Editing a nanobody against a ribonuclease P protein

The target is the ribonuclease P protein component from an unclassified member of the Elusimicrobiota.

Target sequence: MTEGLGFGPDARLLDRADFRAVFKEGKKTVGKWLILWHRAGPADRAPRLGLSVSSKVGGAVRRNRLKRLLRETFRLRRAQLAEGLSVVAYPRPGCPWTSRADAERDFLELLKRAGLLRA

Starting nanobody: QVQLQESGGGLVQAGGSLRLSCAASGTDFDIFAMGWYRQAPGKEREFVATILLFGITEYADSVKGRFTISRDNAKNTVYLQMNSLKPEDTAVYYCAVNLSYSYNPSEDDYYWGQGTQVTVSS

Folding the sequences together gives this model.
């Protein structure tokens, strides 16, 4: 199902109830190679990430690479995200990312479009 | 163009089981909720079950514990396993994709199959 637990059990990762809330109560922002579902939360909570990487992107090696690119991007940009944010990232089938810079470009574009970066 | 094709309907005795399938084509269905609705003669179409992204499921109260929805994203197919069937389950069953997760949902965002008849005899 979800592959978002690679950060460990701390507050950086969404649990299953958070995934449900993000999909049912949050908003969707769609890019060419990435989709974000996102939901506001308590301002005193740090942003949290969920990942969904389809088997259609490739085998286990490719899926794990895309997860790593997104986790690293999130880790490096977490301080710039709106407080309390819950976000699920879905790299679309055919996603061509080969570097963290690729993933970061698409991630930041959607976050900016959705108004999820801190002022 | 989105196309949905149901199969698996038929005549079954009360207490029996059927498995419906819905093959989808025309877009990447991984990102949309897919589900089943049904319409009995003289009644409005009603919700049966939906499967959201990441395997989250919802059911109408009338079918909970008896019906199970699942999906195979590699095959773009959604299934409805119907157990302990009752005469009240008799209806045309429609596969649907719900595009309401877009920011501009409308009736045009719902895509329906042609339906498959399920008839449960007493």
């Amino acid at each position: 199902m979800t592959e978002g637990l690679g950060f460990g059990p701390d507050a950086r990762l969404l649990d299953r109830a958070d995934f449900r809330a993000v999909f049912k109560e949050g908003k969707k922002t769609v890019g060419k190679w990435l989709i974000l579902w996102h939901r506001a939360g308590p301002a005193d909570r740090a942003p949290r990430l969920g990942l969904s990487v389809s088997s259609k992107v490739g085998g286990a090696v490719r899926r794990n690479r895309l997860k790593r690119l997104l986790r690293e991007t999130f880790r490096l940009r977490r301080a710039q995200l709106a407080e309390g944010l819950s976000v699920v990232a879905y790299p679309r089938p055919g996603c061509p990312w080969t570097s963290r810079a690729d993933a970061e470009r698409d991630f930041l574009e959607l976050l900016k479009r959705a108004g999820l970066l801190r002022a | 163009q989105v196309q949905l094709q149901e199969s698996g309907g038929g005549l079954v005795q009360a207490g029996g089981s059927l498995r419906l399938s819905c093959a989808a084509s025309g877009t990447d269905f991984d990102i949309f909720a897919m589900g089943w609705y049904r319409q009995a003669p003289g009644k409005e179409r009603e919700f049966v079950a939906t499967i959201l992204l990441f395997g989250i499921t919802e059911y109408a109260d009338s079918v909970k514990g008896r019906f199970t929805i699942s999906r195979d994203n590699a095959k773009n197919t959604v299934y409805l396993q119907m157990n302990s069937l009752k005469p009240e389950d008799t209806a045309v069953y429609y596969c649907a994709v719900n595009l309401s997760y877009s920011y501009n949902p409308s009736e045009d965002d719902y895509y329906w199959g042609q339906g498959t008849q399920v008839t449960v005899s007493s």

Every structure here, and every gain, loss or tie in binding, is computed rather than measured.

Now, when it comes to round 1, D28->S + G55->V + Y103->L, predicted binding gets worse than for the starting nanobody, which serves as the template, the best design so far. Numbered sequentially along the chain, these edits fall in the binding loops CDR1, CDR2 and CDR3, respectively. Neither design docks reliably, so contacts cannot apportion the loss.

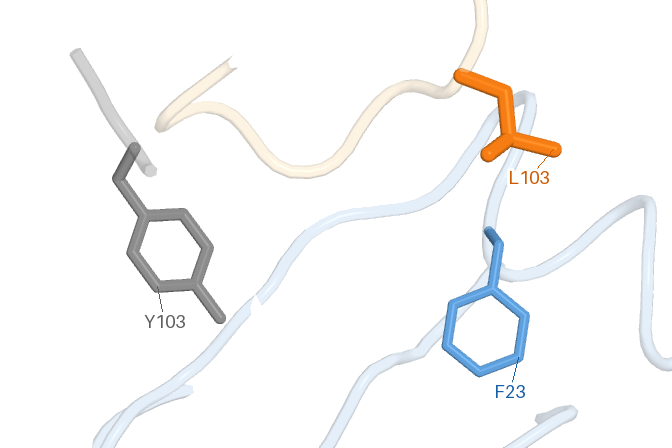
Y103->L near target F23, with the old binder laid onto the new pose (old side chain gray, new one orange, target blue). Dashes in these pictures mark polar contacts in a single prediction; only those that persist from model to model count as bonds in the text.

In round 2, E58->W seems to diminish predicted affinity. CDR2 trades a negative charge for a bulky ring. The pose remains uncertain, but losing an acid may be costly against a target so rich in lysine and arginine.

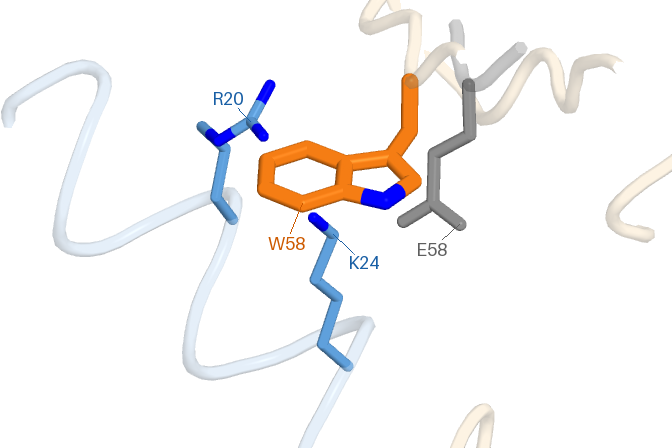
E58->W with target R20 and K24.

If D30->V is introduced in round 3, the computed verdict is impairment. Another acid is lost, this time from CDR1, to a small hydrophobic side chain. There are no dependable contacts to compare.

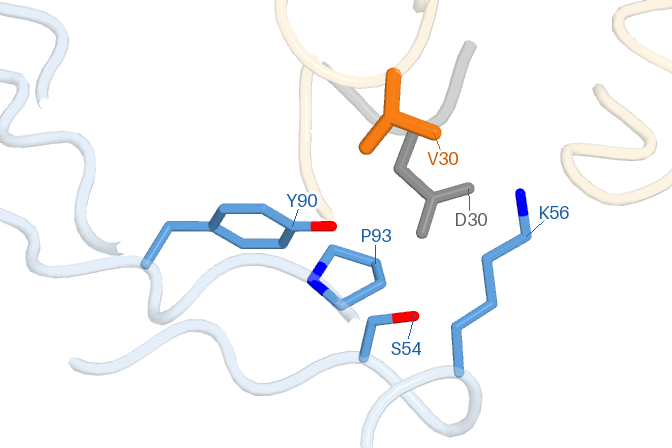
D30->V with target S54, K56, Y90 and P93.

Round 4 sets G55->V alone against the template, and predicted binding is weaker. Valine branches close to the backbone and may restrict a CDR2 conformation that glycine allows, though the uncertain docking leaves this a guess.

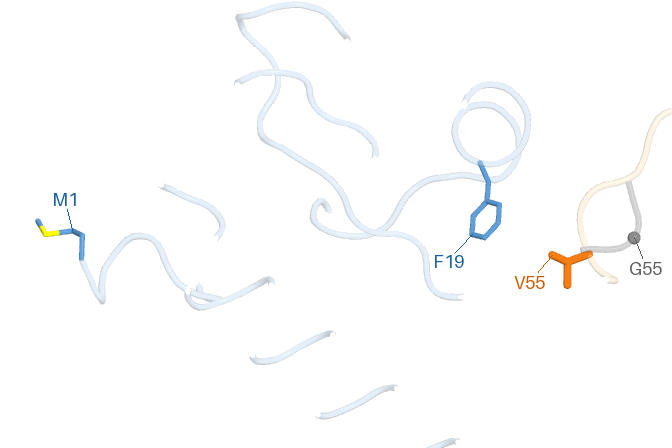
G55->V with target M1 and F19.

As for D30->Y in round 5, modelled binding gets worse. Tyrosine can form hydrogen bonds, but it is large and uncharged, and the nanobody still finds no convincing placement.

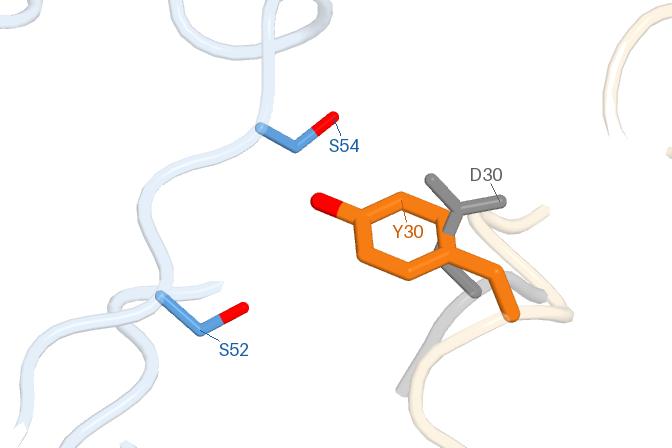
D30->Y near target S52 and S54, with the old binder laid onto the new pose.

In round 6, S102->Q seems to leave predicted affinity about intact. One neutral polar side chain in CDR3 gives way to a longer one, with the pose unresolved either way. The template keeps serine.

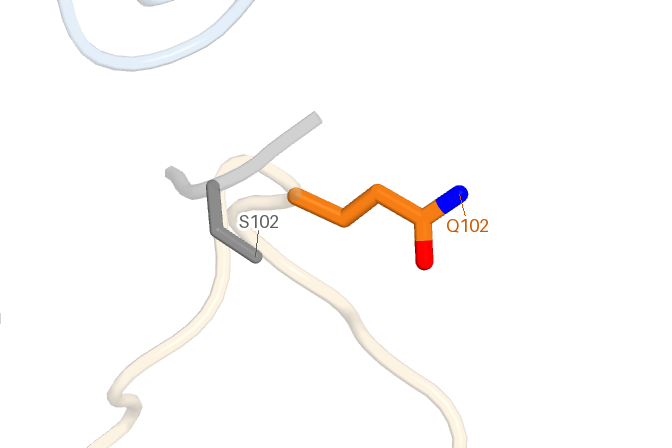
S102->Q, with the old binder laid onto the new pose and no target residue close enough to draw.

If round 7 introduces D30->K, the expected result is impairment. Reversing this CDR1 charge could bring repulsion from the basic target, although no trustworthy contact confirms it.

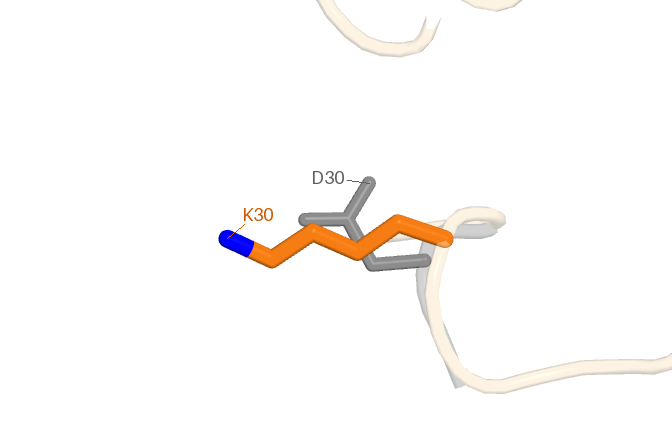
D30->K, with the old binder laid onto the new pose and no target residue close enough to draw.

Round 8 compares G55->L with the template, and the two are predicted to be roughly equivalent. Docking stays ambiguous. Leucine is larger than valine but branches farther out, so valine's problem may be shape rather than bulk.

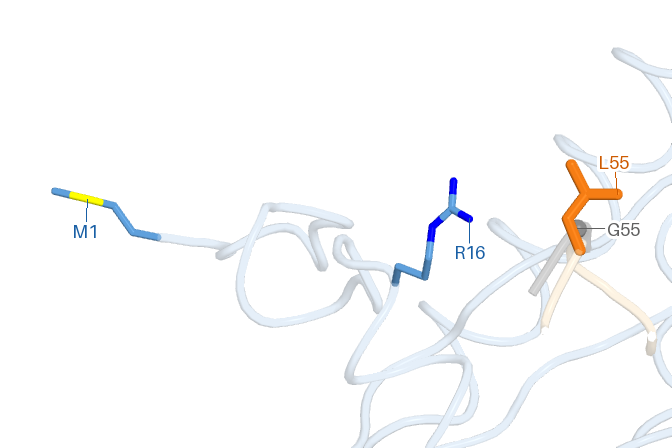
G55->L with target M1 and R16.

Now, with G55->R in round 9, computed binding stays about where it was. The new arginine only grazes R16, in a helix of the target. A long side chain again seems tolerated without adding anything, and the template keeps glycine.

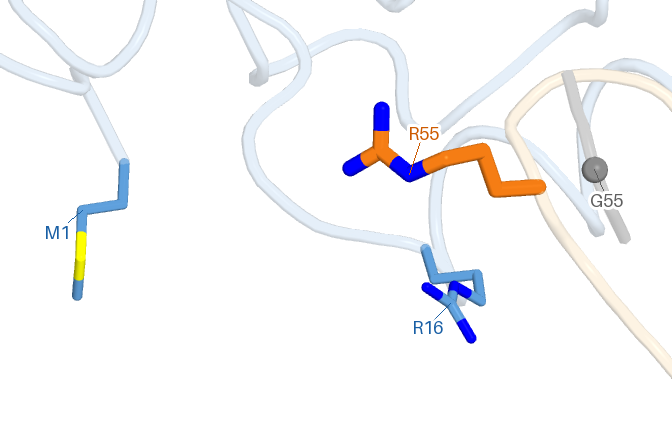
G55->R with target M1 and R16.

In round 10, D30->T + I31->F + Y103->S seems to lower predicted affinity. CDR1 loses an acid and gains a ring, while CDR3 loses a ring. Without a credible pose, the three effects cannot be separated.

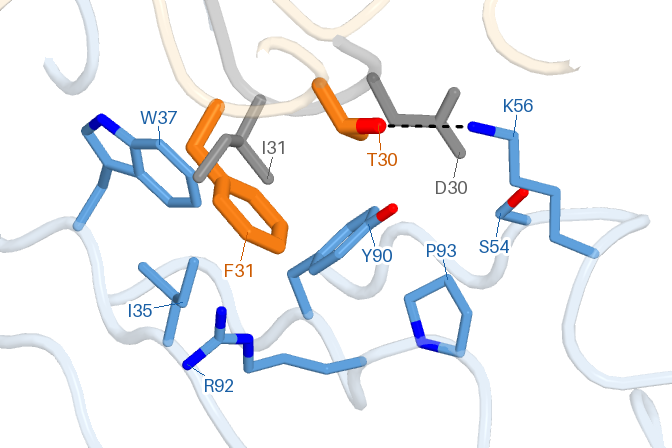
I31->F and D30->T with target I35, W37, S54, K56, Y90, R92 and P93.

If F54->L is introduced in round 11, the computed verdict is improvement. The previous design had no dependable placement, but now L54 in the binder's CDR2 nestles against the target's helical F19 and F23 and its strand residue S52, while its backbone hydrogen-bonds to target R16. Leucine is still hydrophobic but smaller and more pliable than phenylalanine, which plausibly suits a surface already crowded with rings. This design becomes the template.

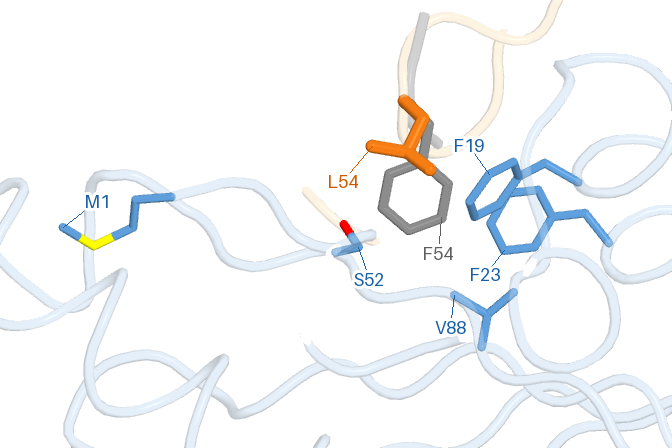
F54->L with target M1, F19, F23, S52 and V88.

Round 12 puts D30->W against the new template, and predicted binding is far weaker. In the template, binder D30 rests against target K56 and forms a salt bridge with it, a pairing of opposite charges. Tryptophan cannot make that pairing, and the pose becomes unreliable. This fits the earlier losses here, where every replacement also lacked a negative charge.

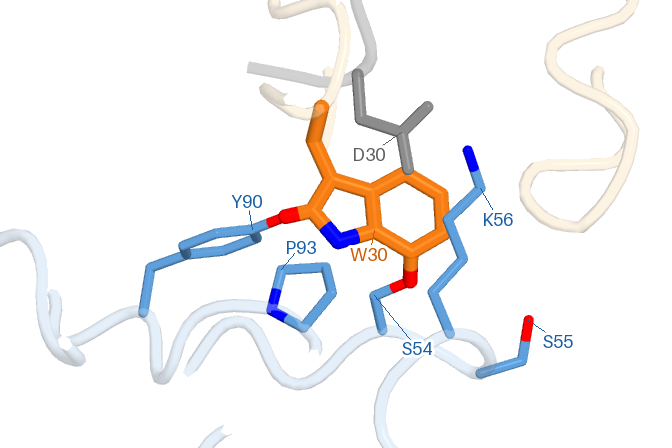
D30->W with target S54, S55, K56, Y90 and P93.

When it comes to Y103->E in round 13, modelled binding gets worse. The CDR3 tyrosine lies against target F23, whereas with glutamate the docking is uncertain. A charged group is probably a poor substitute for a ring beside that hydrophobic surface, even on a basic target.

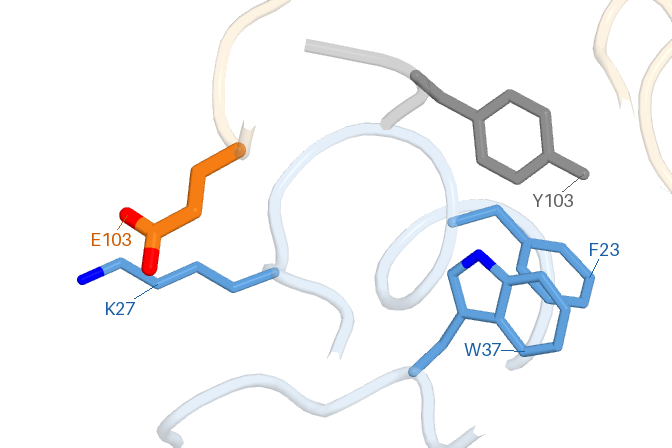
Y103->E near target F23, K27 and W37, with the variant laid onto the earlier design's pose.

In round 14, D30->E seems to enhance predicted affinity. The binder's acid gives up its contact and salt bridge with target K56 and instead hydrogen-bonds to S54 in a target loop. Elsewhere, binder S100 gains a backbone hydrogen bond to the target's strand residue K28. That particular salt bridge is therefore dispensable, and the extra reach of glutamate may let the loops settle better while keeping the charge. The edit joins L54 in the template.

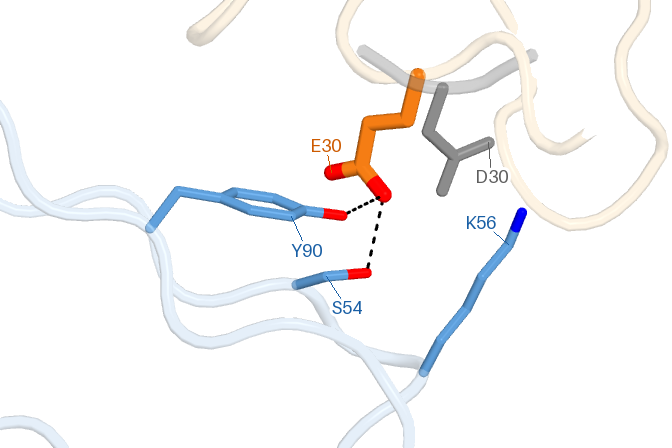
D30->E with target S54, K56 and Y90.

If round 15 introduces E30->M + I31->L + Y101->E, the predicted verdict is severe impairment. In the template, binder E30 bonds to target S54, binder I31 sits on the target's strand residues I35, W37 and Y90, and binder Y101 leans on target K28 and V30. The variant has no reliable pose. Losing the acid at position 30 is a reasonable suspect, but no edit is isolated.

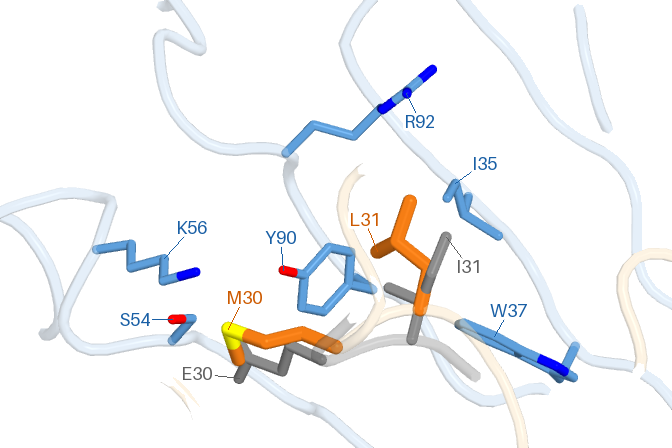
I31->L and E30->M with target I35, W37, S54, K56, Y90 and R92.

Round 16 weighs D28->E + L52->P + Y101->G against the template, and computed binding is far weaker. Beforehand, binder D28 forms a salt bridge with target K56, and binder L52 in CDR2 lies against target F23 and K24. Afterward, neither position nor 101 has contacts that can be trusted. The longer acid might be misplaced, proline might distort CDR2, or glycine might loosen CDR3.

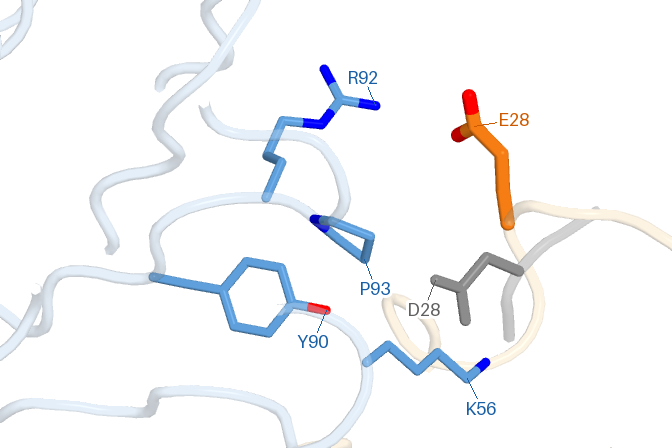
D28->E near target K56, Y90, R92 and P93, with the variant laid onto the earlier design's pose.

Now, for I31->P + S100->G + Y101->E in round 17, predicted binding gets much better. Binder P31 covers target I35, W37 and Y90, as isoleucine did, and binder G100 retains the backbone hydrogen bond to target K28. Binder E101 exchanges tyrosine's packing on target K28 and V30 for a backbone-to-backbone hydrogen bond with K28. Elsewhere, binder D28 gains a hydrogen bond to target Y90 and contact with target P93, and binder F32 meets target K28. Proline may stiffen CDR1 while glycine lets CDR3 approach the strand, but the credit belongs to the set. Y101->E also appears in the large loss of round 15, so its companions evidently matter. All three edits enter the template.

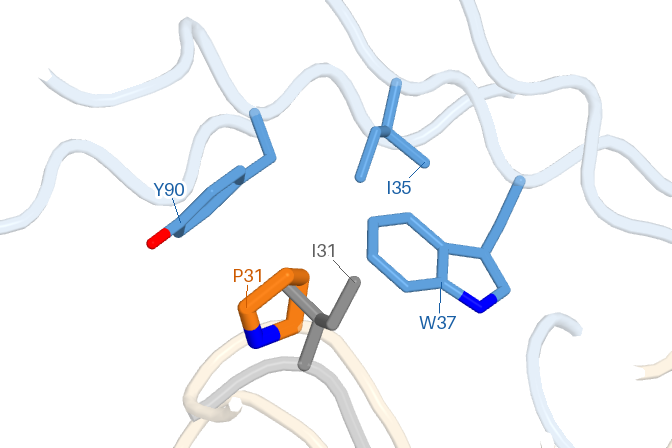
I31->P with target I35, W37 and Y90.

This template is the best design overall, carrying D30->E + I31->P + F54->L + S100->G + Y101->E. Its predicted binding is far better than that of the starting nanobody, and its interface is modelled with confidence.

Final nanobody: QVQLQESGGGLVQAGGSLRLSCAASGTDFEPFAMGWYRQAPGKEREFVATILLLGITEYADSVKGRFTISRDNAKNTVYLQMNSLKPEDTAVYYCAVNLGESYNPSEDDYYWGQGTQVTVSS

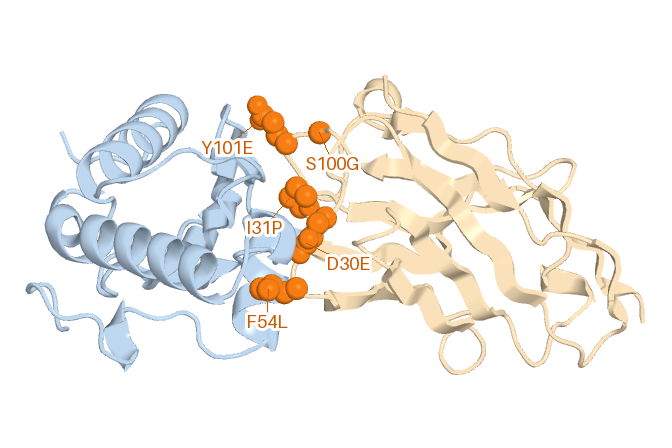
The final complex, with the target pale blue, the binder pale orange and the side chains that differ from the start as orange spheres.

Against this target, the predictions favor a hydrophobic center flanked by well-placed acids. In CDR2, binder L52, L53, L54 and I56 gather around target F23, with L54 and I56 also reaching target F19, and leucine is preferred to phenylalanine at 54. In CDR1, a compact nonpolar residue, P31 in the best design, covers target I35, W37 and Y90.

Around that center, binder D28 pairs with target K56, binder E58 pairs with target R20 and K24, and binder position 30 does best as a glutamate reaching target S54. Backbone hydrogen bonds secure the edges: binder G55 to target R16, binder T57 to target R20, the binder's framework N73 to target K56, and binder G100 and E101 to target K28. The binder's aromatic F32 and Y103 rest on target K28 and K24, respectively.

The predictions argue against removing the acid at binder position 30, and against tryptophan at 58, valine at 55 or glutamate at 103, though the edits at 58 and 55 were tested only before a dependable pose emerged. They favor negative charge where it has a partner, with hydrophobic side chains kept over the target's aromatic rings.